Designing a minibinder against PdxA

A protein surface that mixes oily side chains with charged ones poses an awkward problem. A binder has to cover the nonpolar parts, yet every charged or polar group it shields from water needs a new partner. This was the problem at a largely helical site on the pyridoxal phosphate biosynthetic protein PdxA from Prevotellaceae. All structures and binding effects described here were predicted by computation, and none was measured.

The target sequence was: MDDNKLRIAITQGDANGIGLELIFKTFASPEMFELCTPIIYGSPKVAAYHKKALNLDVNFSIIQHANEAKPERLNLLAISDEEVKIEFGTPNEAAAALARKAIDRAVADCKAGIVNAIVNAPISEKHFFAAQEHPLSLSQYIAKQLGETGETLEMWLNECLRITTLSGELAIKDVANEITKERIESTVRLLHNSLCRDFMISIPRVAVLALNPTLEDQPCKEEQEVISPAIKQLIAEGYTAFGPYQADSFFGNREFDTFDAVLAMYHDQAMIPFKALSCEGGVRLITGLSAVVTSTDDEALDGKAGQGVSNEIAFRHAIYLALDVYRNRKAYDQPYKNPLKKLYHEKRDESDKVRFNVTKKKESNEEQQSK

The starting minibinder, of 74 residues, was: MSEKEKEFQRALRRVRRFGRREGAEDEFEEARRAGVASGDLDAFIDALRAFSRRHPEYRIAMQVYVDLAALRAK

Predicted complex (target, then binder):
Amino acid sequence: MDDNKLRIAITQGDANGIGLELIFKTFASPEMFELCTPIIYGSPKVAAYHKKALNLDVNFSIIQHANEAKPERLNLLAISDEEVKIEFGTPNEAAAALARKAIDRAVADCKAGIVNAIVNAPISEKHFFAAQEHPLSLSQYIAKQLGETGETLEMWLNECLRITTLSGELAIKDVANEITKERIESTVRLLHNSLCRDFMISIPRVAVLALNPTLEDQPCKEEQEVISPAIKQLIAEGYTAFGPYQADSFFGNREFDTFDAVLAMYHDQAMIPFKALSCEGGVRLITGLSAVVTSTDDEALDGKAGQGVSNEIAFRHAIYLALDVYRNRKAYDQPYKNPLKKLYHEKRDESDKVRFNVTKKKESNEEQQSK
Amino acid sequence: MSEKEKEFQRALRRVRRFGRREGAEDEFEEARRAGVASGDLDAFIDALRAFSRRHPEYRIAMQVYVDLAALRAK
């Protein structure tokens, strides 16, 4: 049964960061409760400290289990009663452990079907995993907690574009070695599936960027031997992929306006234009998971932590995205149980004819003829 | 341009870029025109809320309503 108000697990993020400020400022607007039932996964002591330190007039109800959550209010699921010394902007292991606990509990509840989506307040991924011998990306960590081995994809979204990267944060000298035909193909296939399923785009158009500028009127090795062949293979498989495009002219001429998503080859190729085009910050989706997981691209431990000046607009939009992706996936995965297209088409054909005729001939009388 | 007016223009761009849906687009545009003609942010917000209640499938209208309501409160 569809629930008009979805339960959204909101992890508090780093206890020394801006996460709780973003959450509290978001839910200071009572209109947010018309969209969802929020459940903060966090420490009541940390939340109370942030509320007092930032002088925020926001109330929350402490609960122990997600099924206790009430609509029309901010719920806080107590994941710990341990003392955590708050030092705004400063990483420490206690804050990292608390952030892991919040994510672990939110993932468990989402896997159990108790909550519909996860929205993560900012963490510092470097410090989040610093104690681990073999650190994972956040997407890998969440996939492991879900018991899933499939590939995942991180997508960044703002008012202007959806963009993802082929490689993570690498030294520039290492980027070219990480670009393979196989990685491009698998990344575009996953991106295409996300655009169809998470965004309900029937024939998504994906632009793939070149790694290099054109040198001496010749394509570089990476374009000629790797990127172009990958695009040709994807086209042969029926994907609407295009490129490779020179990144400077692609962004400079706003060519992204005609595409649904962009695949960049390395971190700064994506993040520089993404951040330059963002007005209020961007949001992040981790797709390829069975759970809906969103966040912002905010820095958890920047120099503004504890100063009350952080802008919550991107965090509010991360919640909108989580709600939209959840509903899109539900509709996409079970079209036979929700024949909206057929019912809408039949209703429109019948309703348009009836409304048109009623409007012209007996507009006031039709409402009185209901049986 | 004030911060509220900038946010209003951003909200309009979101509507123009992502807000079209078959079957509800004419009614949504009518609500938008009524709000713009008044020159009153409150009238636009009220029209958006009314529209979003009648068309819950047109989710961007509700999101724009929430954005503008949050801006109004500041």

Each mutant carried a single swap and was compared with the reference, meaning the best design up to that point.

The first mutant changed binder glutamate 7 to arginine. In helix 1, Glu7 had lain near the like charge of target Glu280. The modelled interaction stayed about level. The binder shifted, and Arg7 formed a salt bridge with Glu280 and rested against target Ile313. An ion pair may bring little when water already solvates both charges well.

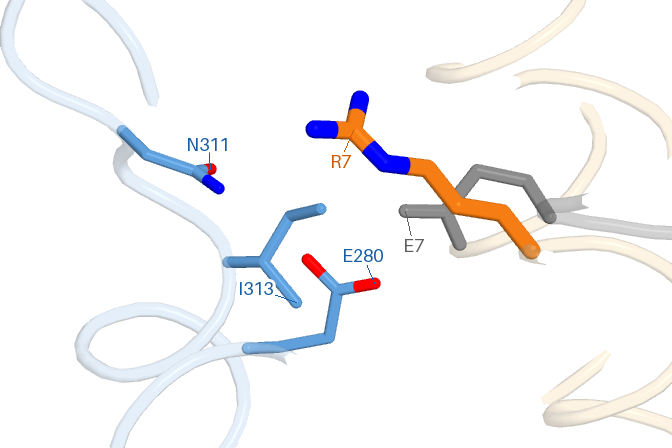
Glutamate 7 to arginine, with the old side chain gray, the new one orange, and target Glu280, Asn311 and Ile313 blue. Throughout, dashed lines are the polar contacts of just the one model drawn; the discussion ignores those that don't recur across predictions.

Next came binder aspartate 67 to isoleucine, in helix 4. Asp67 had made a salt bridge to target Arg316 and hydrogen bonds to target His317 and Tyr320. The predicted loss was large, and the binder could no longer be placed reliably. Isoleucine can make none of these bonds, which suggests that the polar network anchored the helix.

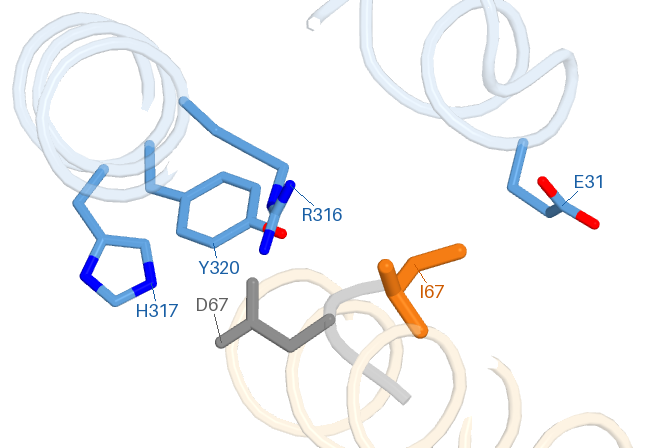
Aspartate 67 to isoleucine, overlaid on the earlier pose, with target Arg316, His317 and Tyr320.

Binder phenylalanine 18 to glutamine altered a loop residue that had no consistent target partner. The modelled interaction became much weaker, with no dependable binding pose. The contacts did not explain this, although the ring may have supported the binder's own shape.

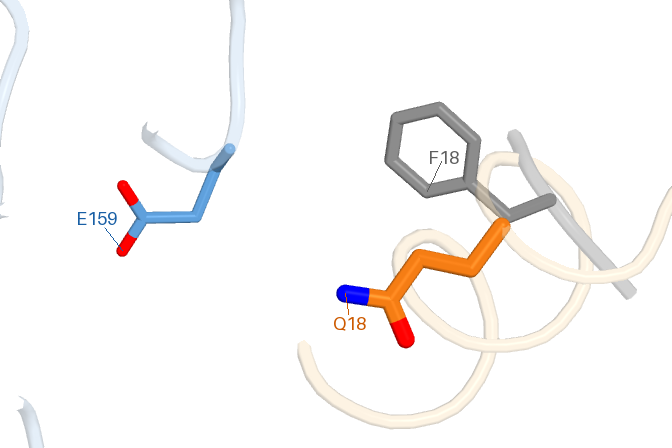
Phenylalanine 18 to glutamine, overlaid on the earlier pose, with target Glu159.

In helix 4, the swap of binder valine 66 to glutamine replaced a residue nestled among target Glu31, Met32, Leu35 and Tyr320. A predicted loss followed. Gln66 hydrogen-bonded to the backbone of Glu31 but lost Leu35, and binder Met62 came away from target Glu34. A longer, polar side chain probably fitted this oily patch less well than compact valine.

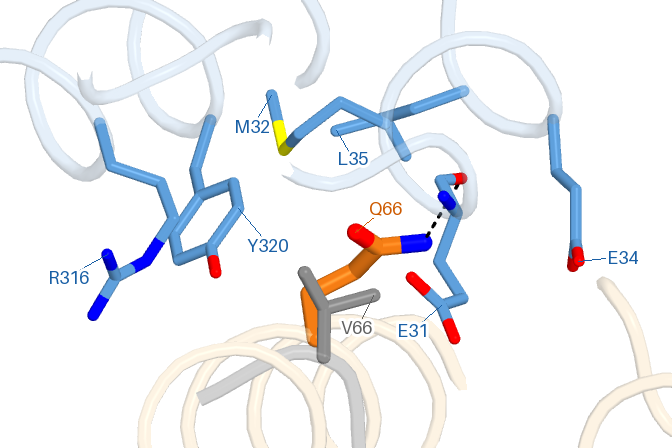
Valine 66 to glutamine, among target Glu31, Met32, Leu35 and Tyr320.

Another helix 4 mutant changed binder glutamine 63 to histidine. Gln63 had leaned on target Tyr320, bonded to it through the binder backbone, and hydrogen-bonded to target Asp324. Predicted binding was essentially unchanged. His63 kept the Tyr320 contacts but lacked the Asp324 bond, while binder Arg14 settled against target His317, perhaps in compensation.

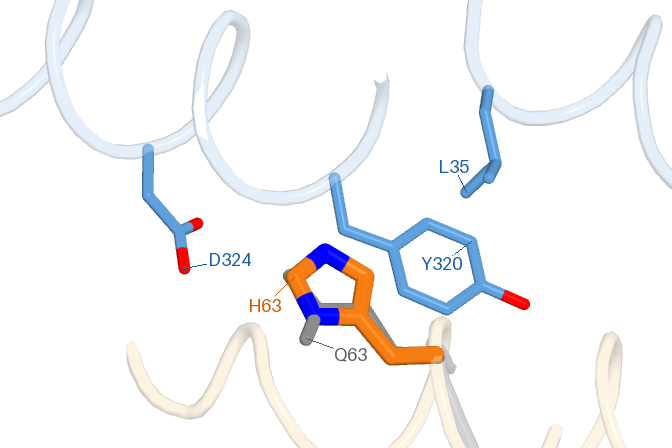
Glutamine 63 to histidine, with target Leu35, Tyr320 and Asp324.

Binder arginine 14 to tryptophan replaced a helix 1 residue that had only grazed target His317 and Tyr320. This made little difference to the modelled interaction. Trp14 lay against target Glu159 and His317, and binder Phe18 reached target Leu157, so extra contact alone did not ensure a predicted gain.

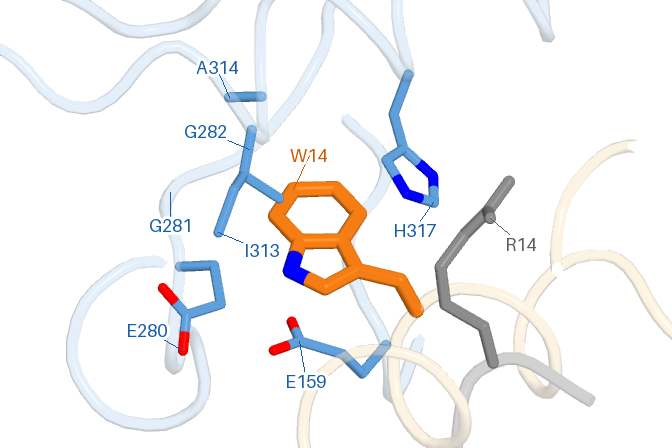
Arginine 14 to tryptophan, with the old binder overlaid on the new pose near target Glu159 and His317.

The swap of binder tyrosine 65 to glutamine involved a helix 4 residue that had rested on target Glu31 and hydrogen-bonded to target Glu34. The modelled interaction got weaker. Gln65 scarcely reached either glutamate, probably because it lacked the length and broad face of tyrosine.

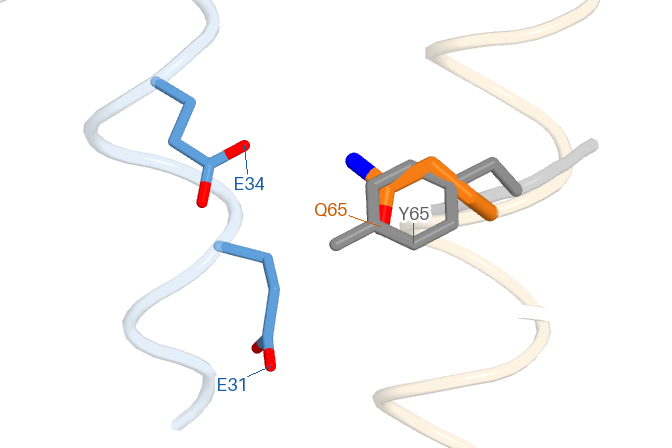
Tyrosine 65 to glutamine, beside target Glu31 and Glu34.

In helix 1, binder arginine 10 to asparagine replaced a residue that had touched target Cys279 and formed a salt bridge with target Glu280. The prediction hardly moved. Asn10 hydrogen-bonded to Glu280 and nearby contacts rearranged, suggesting that this salt bridge was replaceable.

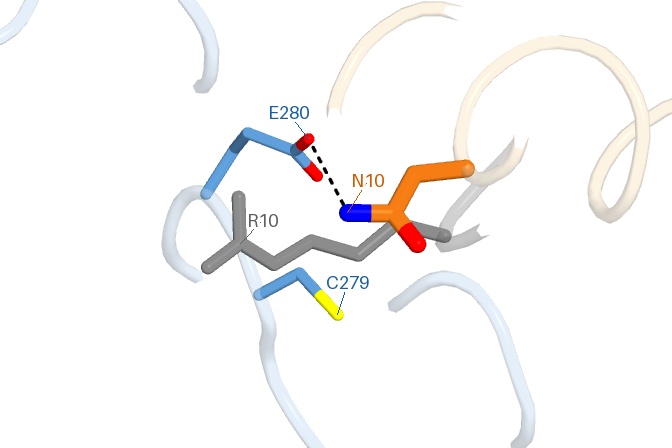
Arginine 10 to asparagine, beside target Cys279 and Glu280.

Binder glutamine 63 to arginine revisited the residue that met target Tyr320 and Asp324. The result was a predicted loss. Arg63 kept the Tyr320 contacts and formed a salt bridge with Asp324, but it also approached target Arg327. Repulsion there may have offset the new pair, although binder Arg59 no longer had its charge near Arg327.

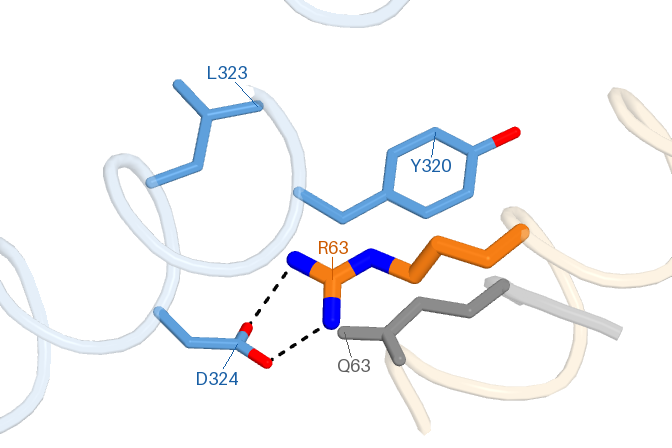
Glutamine 63 to arginine, with target Tyr320, Leu323 and Asp324.

One helical turn away came binder arginine 59 to tyrosine. Arg59 had formed a salt bridge with target Asp324 and a hydrogen bond with target Asn328, while lying against the like-charged target Arg327. The modelled interaction weakened. Tyr59 retained only the packing against Arg327, so the two polar links were apparently worth more than relief from repulsion.

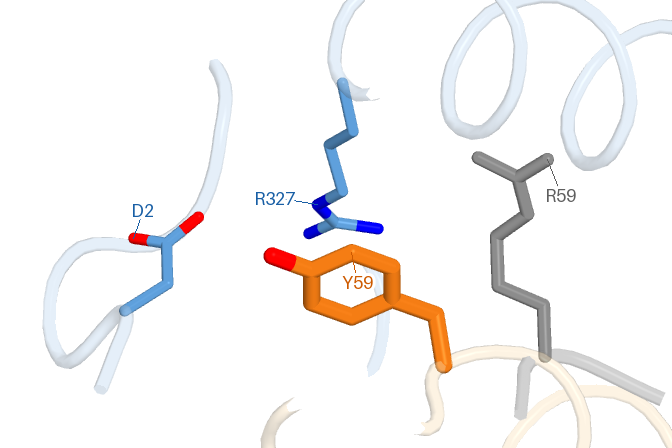
Arginine 59 to tyrosine, with the old binder overlaid on the new pose near target Asp2 and Arg327.

Binder alanine 24 to leucine enlarged a loop residue that made no lasting contact with the target. Neither a gain nor a loss was predicted. Leu24 found no partner either, and the starting design remained the reference.

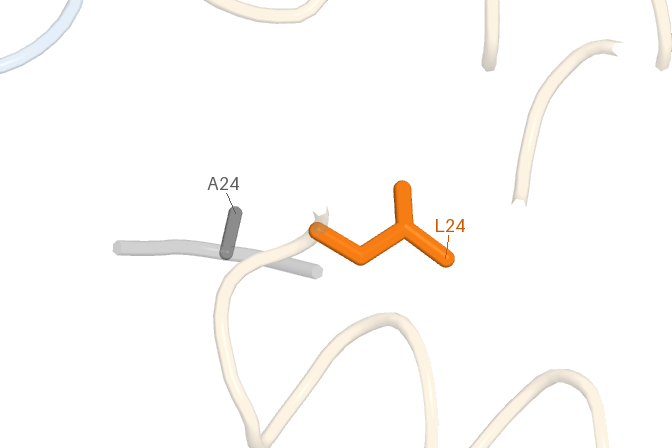
Alanine 24 to leucine, with the old binder overlaid on the new pose and no target residue close enough to draw.

In helix 2, binder alanine 31 to valine changed another residue without a regular target partner. It brought a predicted gain, and this mutant became the reference. The pose shifted, but Val31 made no steady contact that could explain the result. It may have altered the packing within the binder.

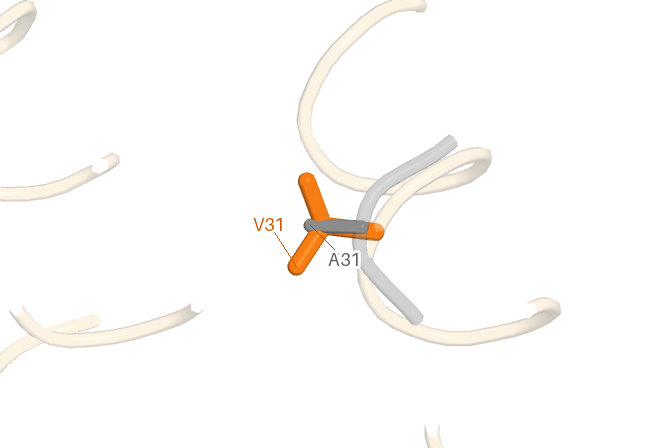
Alanine 31 to valine, with the old binder overlaid on the new pose and no target residue nearby.

With Val31 carried forward, the next swap was binder arginine 16 to leucine, at a helix 1 position that had not steadily engaged the target. The modelled interaction was much the same. Leu16 also stayed clear, and the separation of binder Glu7 from target Ile313 had no evident cost.

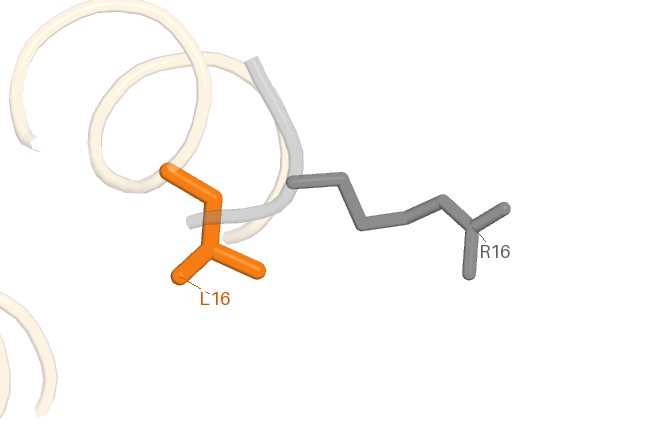
Arginine 16 to leucine, with the old binder overlaid on the new pose and no target residue in range.

Binder glutamine 9 to leucine, also in helix 1, replaced a residue with no persistent target contact. Predicted binding held level, leaving the reference as it was. Leu9 gained no partner, while binder Arg17 traded a bond to the backbone of target Glu159 for one to that of target Phe256. That loop seemed to have several comparable arrangements.

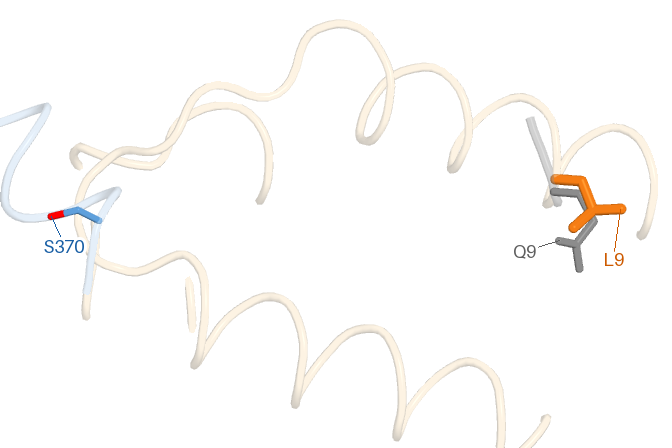
Glutamine 9 to leucine, with target Ser370.

Binder glutamine 63 to tyrosine was also made in the Val31 reference, where Gln63 contacted target Tyr320 and Asp324. The modelled interaction got stronger, and the swap was kept. Tyr63 preserved both hydrogen bonds and packed against target Leu35, Tyr320 and Asp324. In the shifted pose, binder Val15 also met target His317 and Tyr320. Tyrosine probably suited the position because it reached Leu35 and bonded to Asp324 without adding charge. Histidine had made neither of those contacts, and arginine had brought a positive charge near target Arg327.

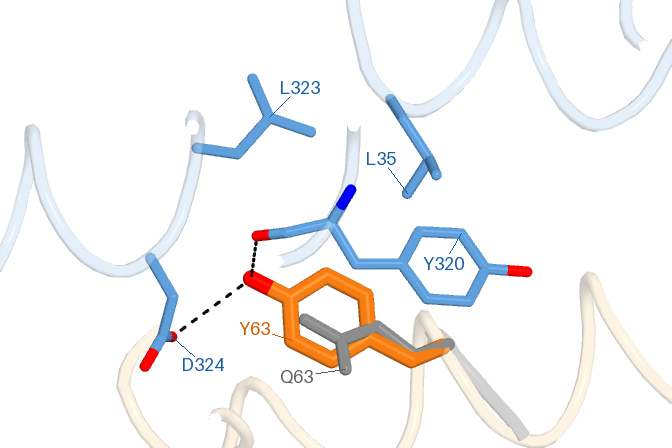
Glutamine 63 to tyrosine, with target Leu35, Tyr320, Leu323 and Asp324.

The best design overall combined alanine 31 to valine with glutamine 63 to tyrosine, giving a large predicted gain over the start and a confidently modelled interface.

Its sequence was: MSEKEKEFQRALRRVRRFGRREGAEDEFEEVRRAGVASGDLDAFIDALRAFSRRHPEYRIAMYVYVDLAALRAK

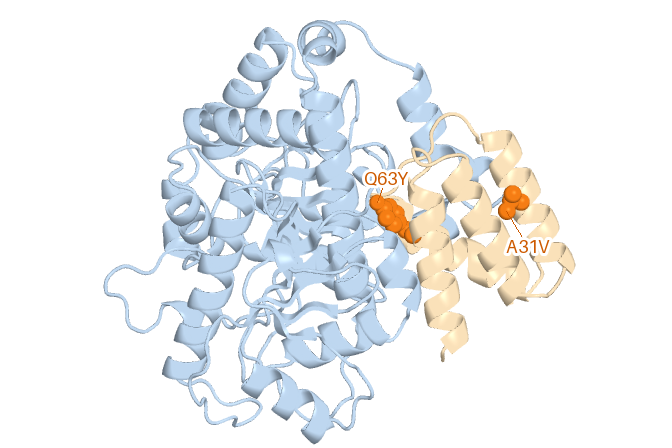
The final complex, with the target pale blue, the binder pale orange, and binder Val31 and Tyr63 as orange spheres.

The predictions favored an interface carried by binder helix 4, with nonpolar packing surrounded by matched polar groups. They preferred compact, nonpolar Val66 against target Met32, Leu35 and Tyr320, and acidic Asp67 facing target Arg316, His317 and Tyr320. They also favored a ring bearing a hydroxyl at binder positions 63 and 65, to reach target Asp324 and Glu34 respectively, and arginine at 59 for target Asp324 and Asn328.

Elsewhere in the binder, the predictions favored valine at 31 and phenylalanine at 18, which in the final model lay against target His317, Tyr320 and Leu321. Helix 1 tolerated every swap tried but rewarded none. The changes to avoid, judging by the predicted losses, were those that stripped polar bonds from binder positions 59 or 67, put glutamine in place of the rings at 18 and 65 or the valine at 66, or added a positive charge at 63.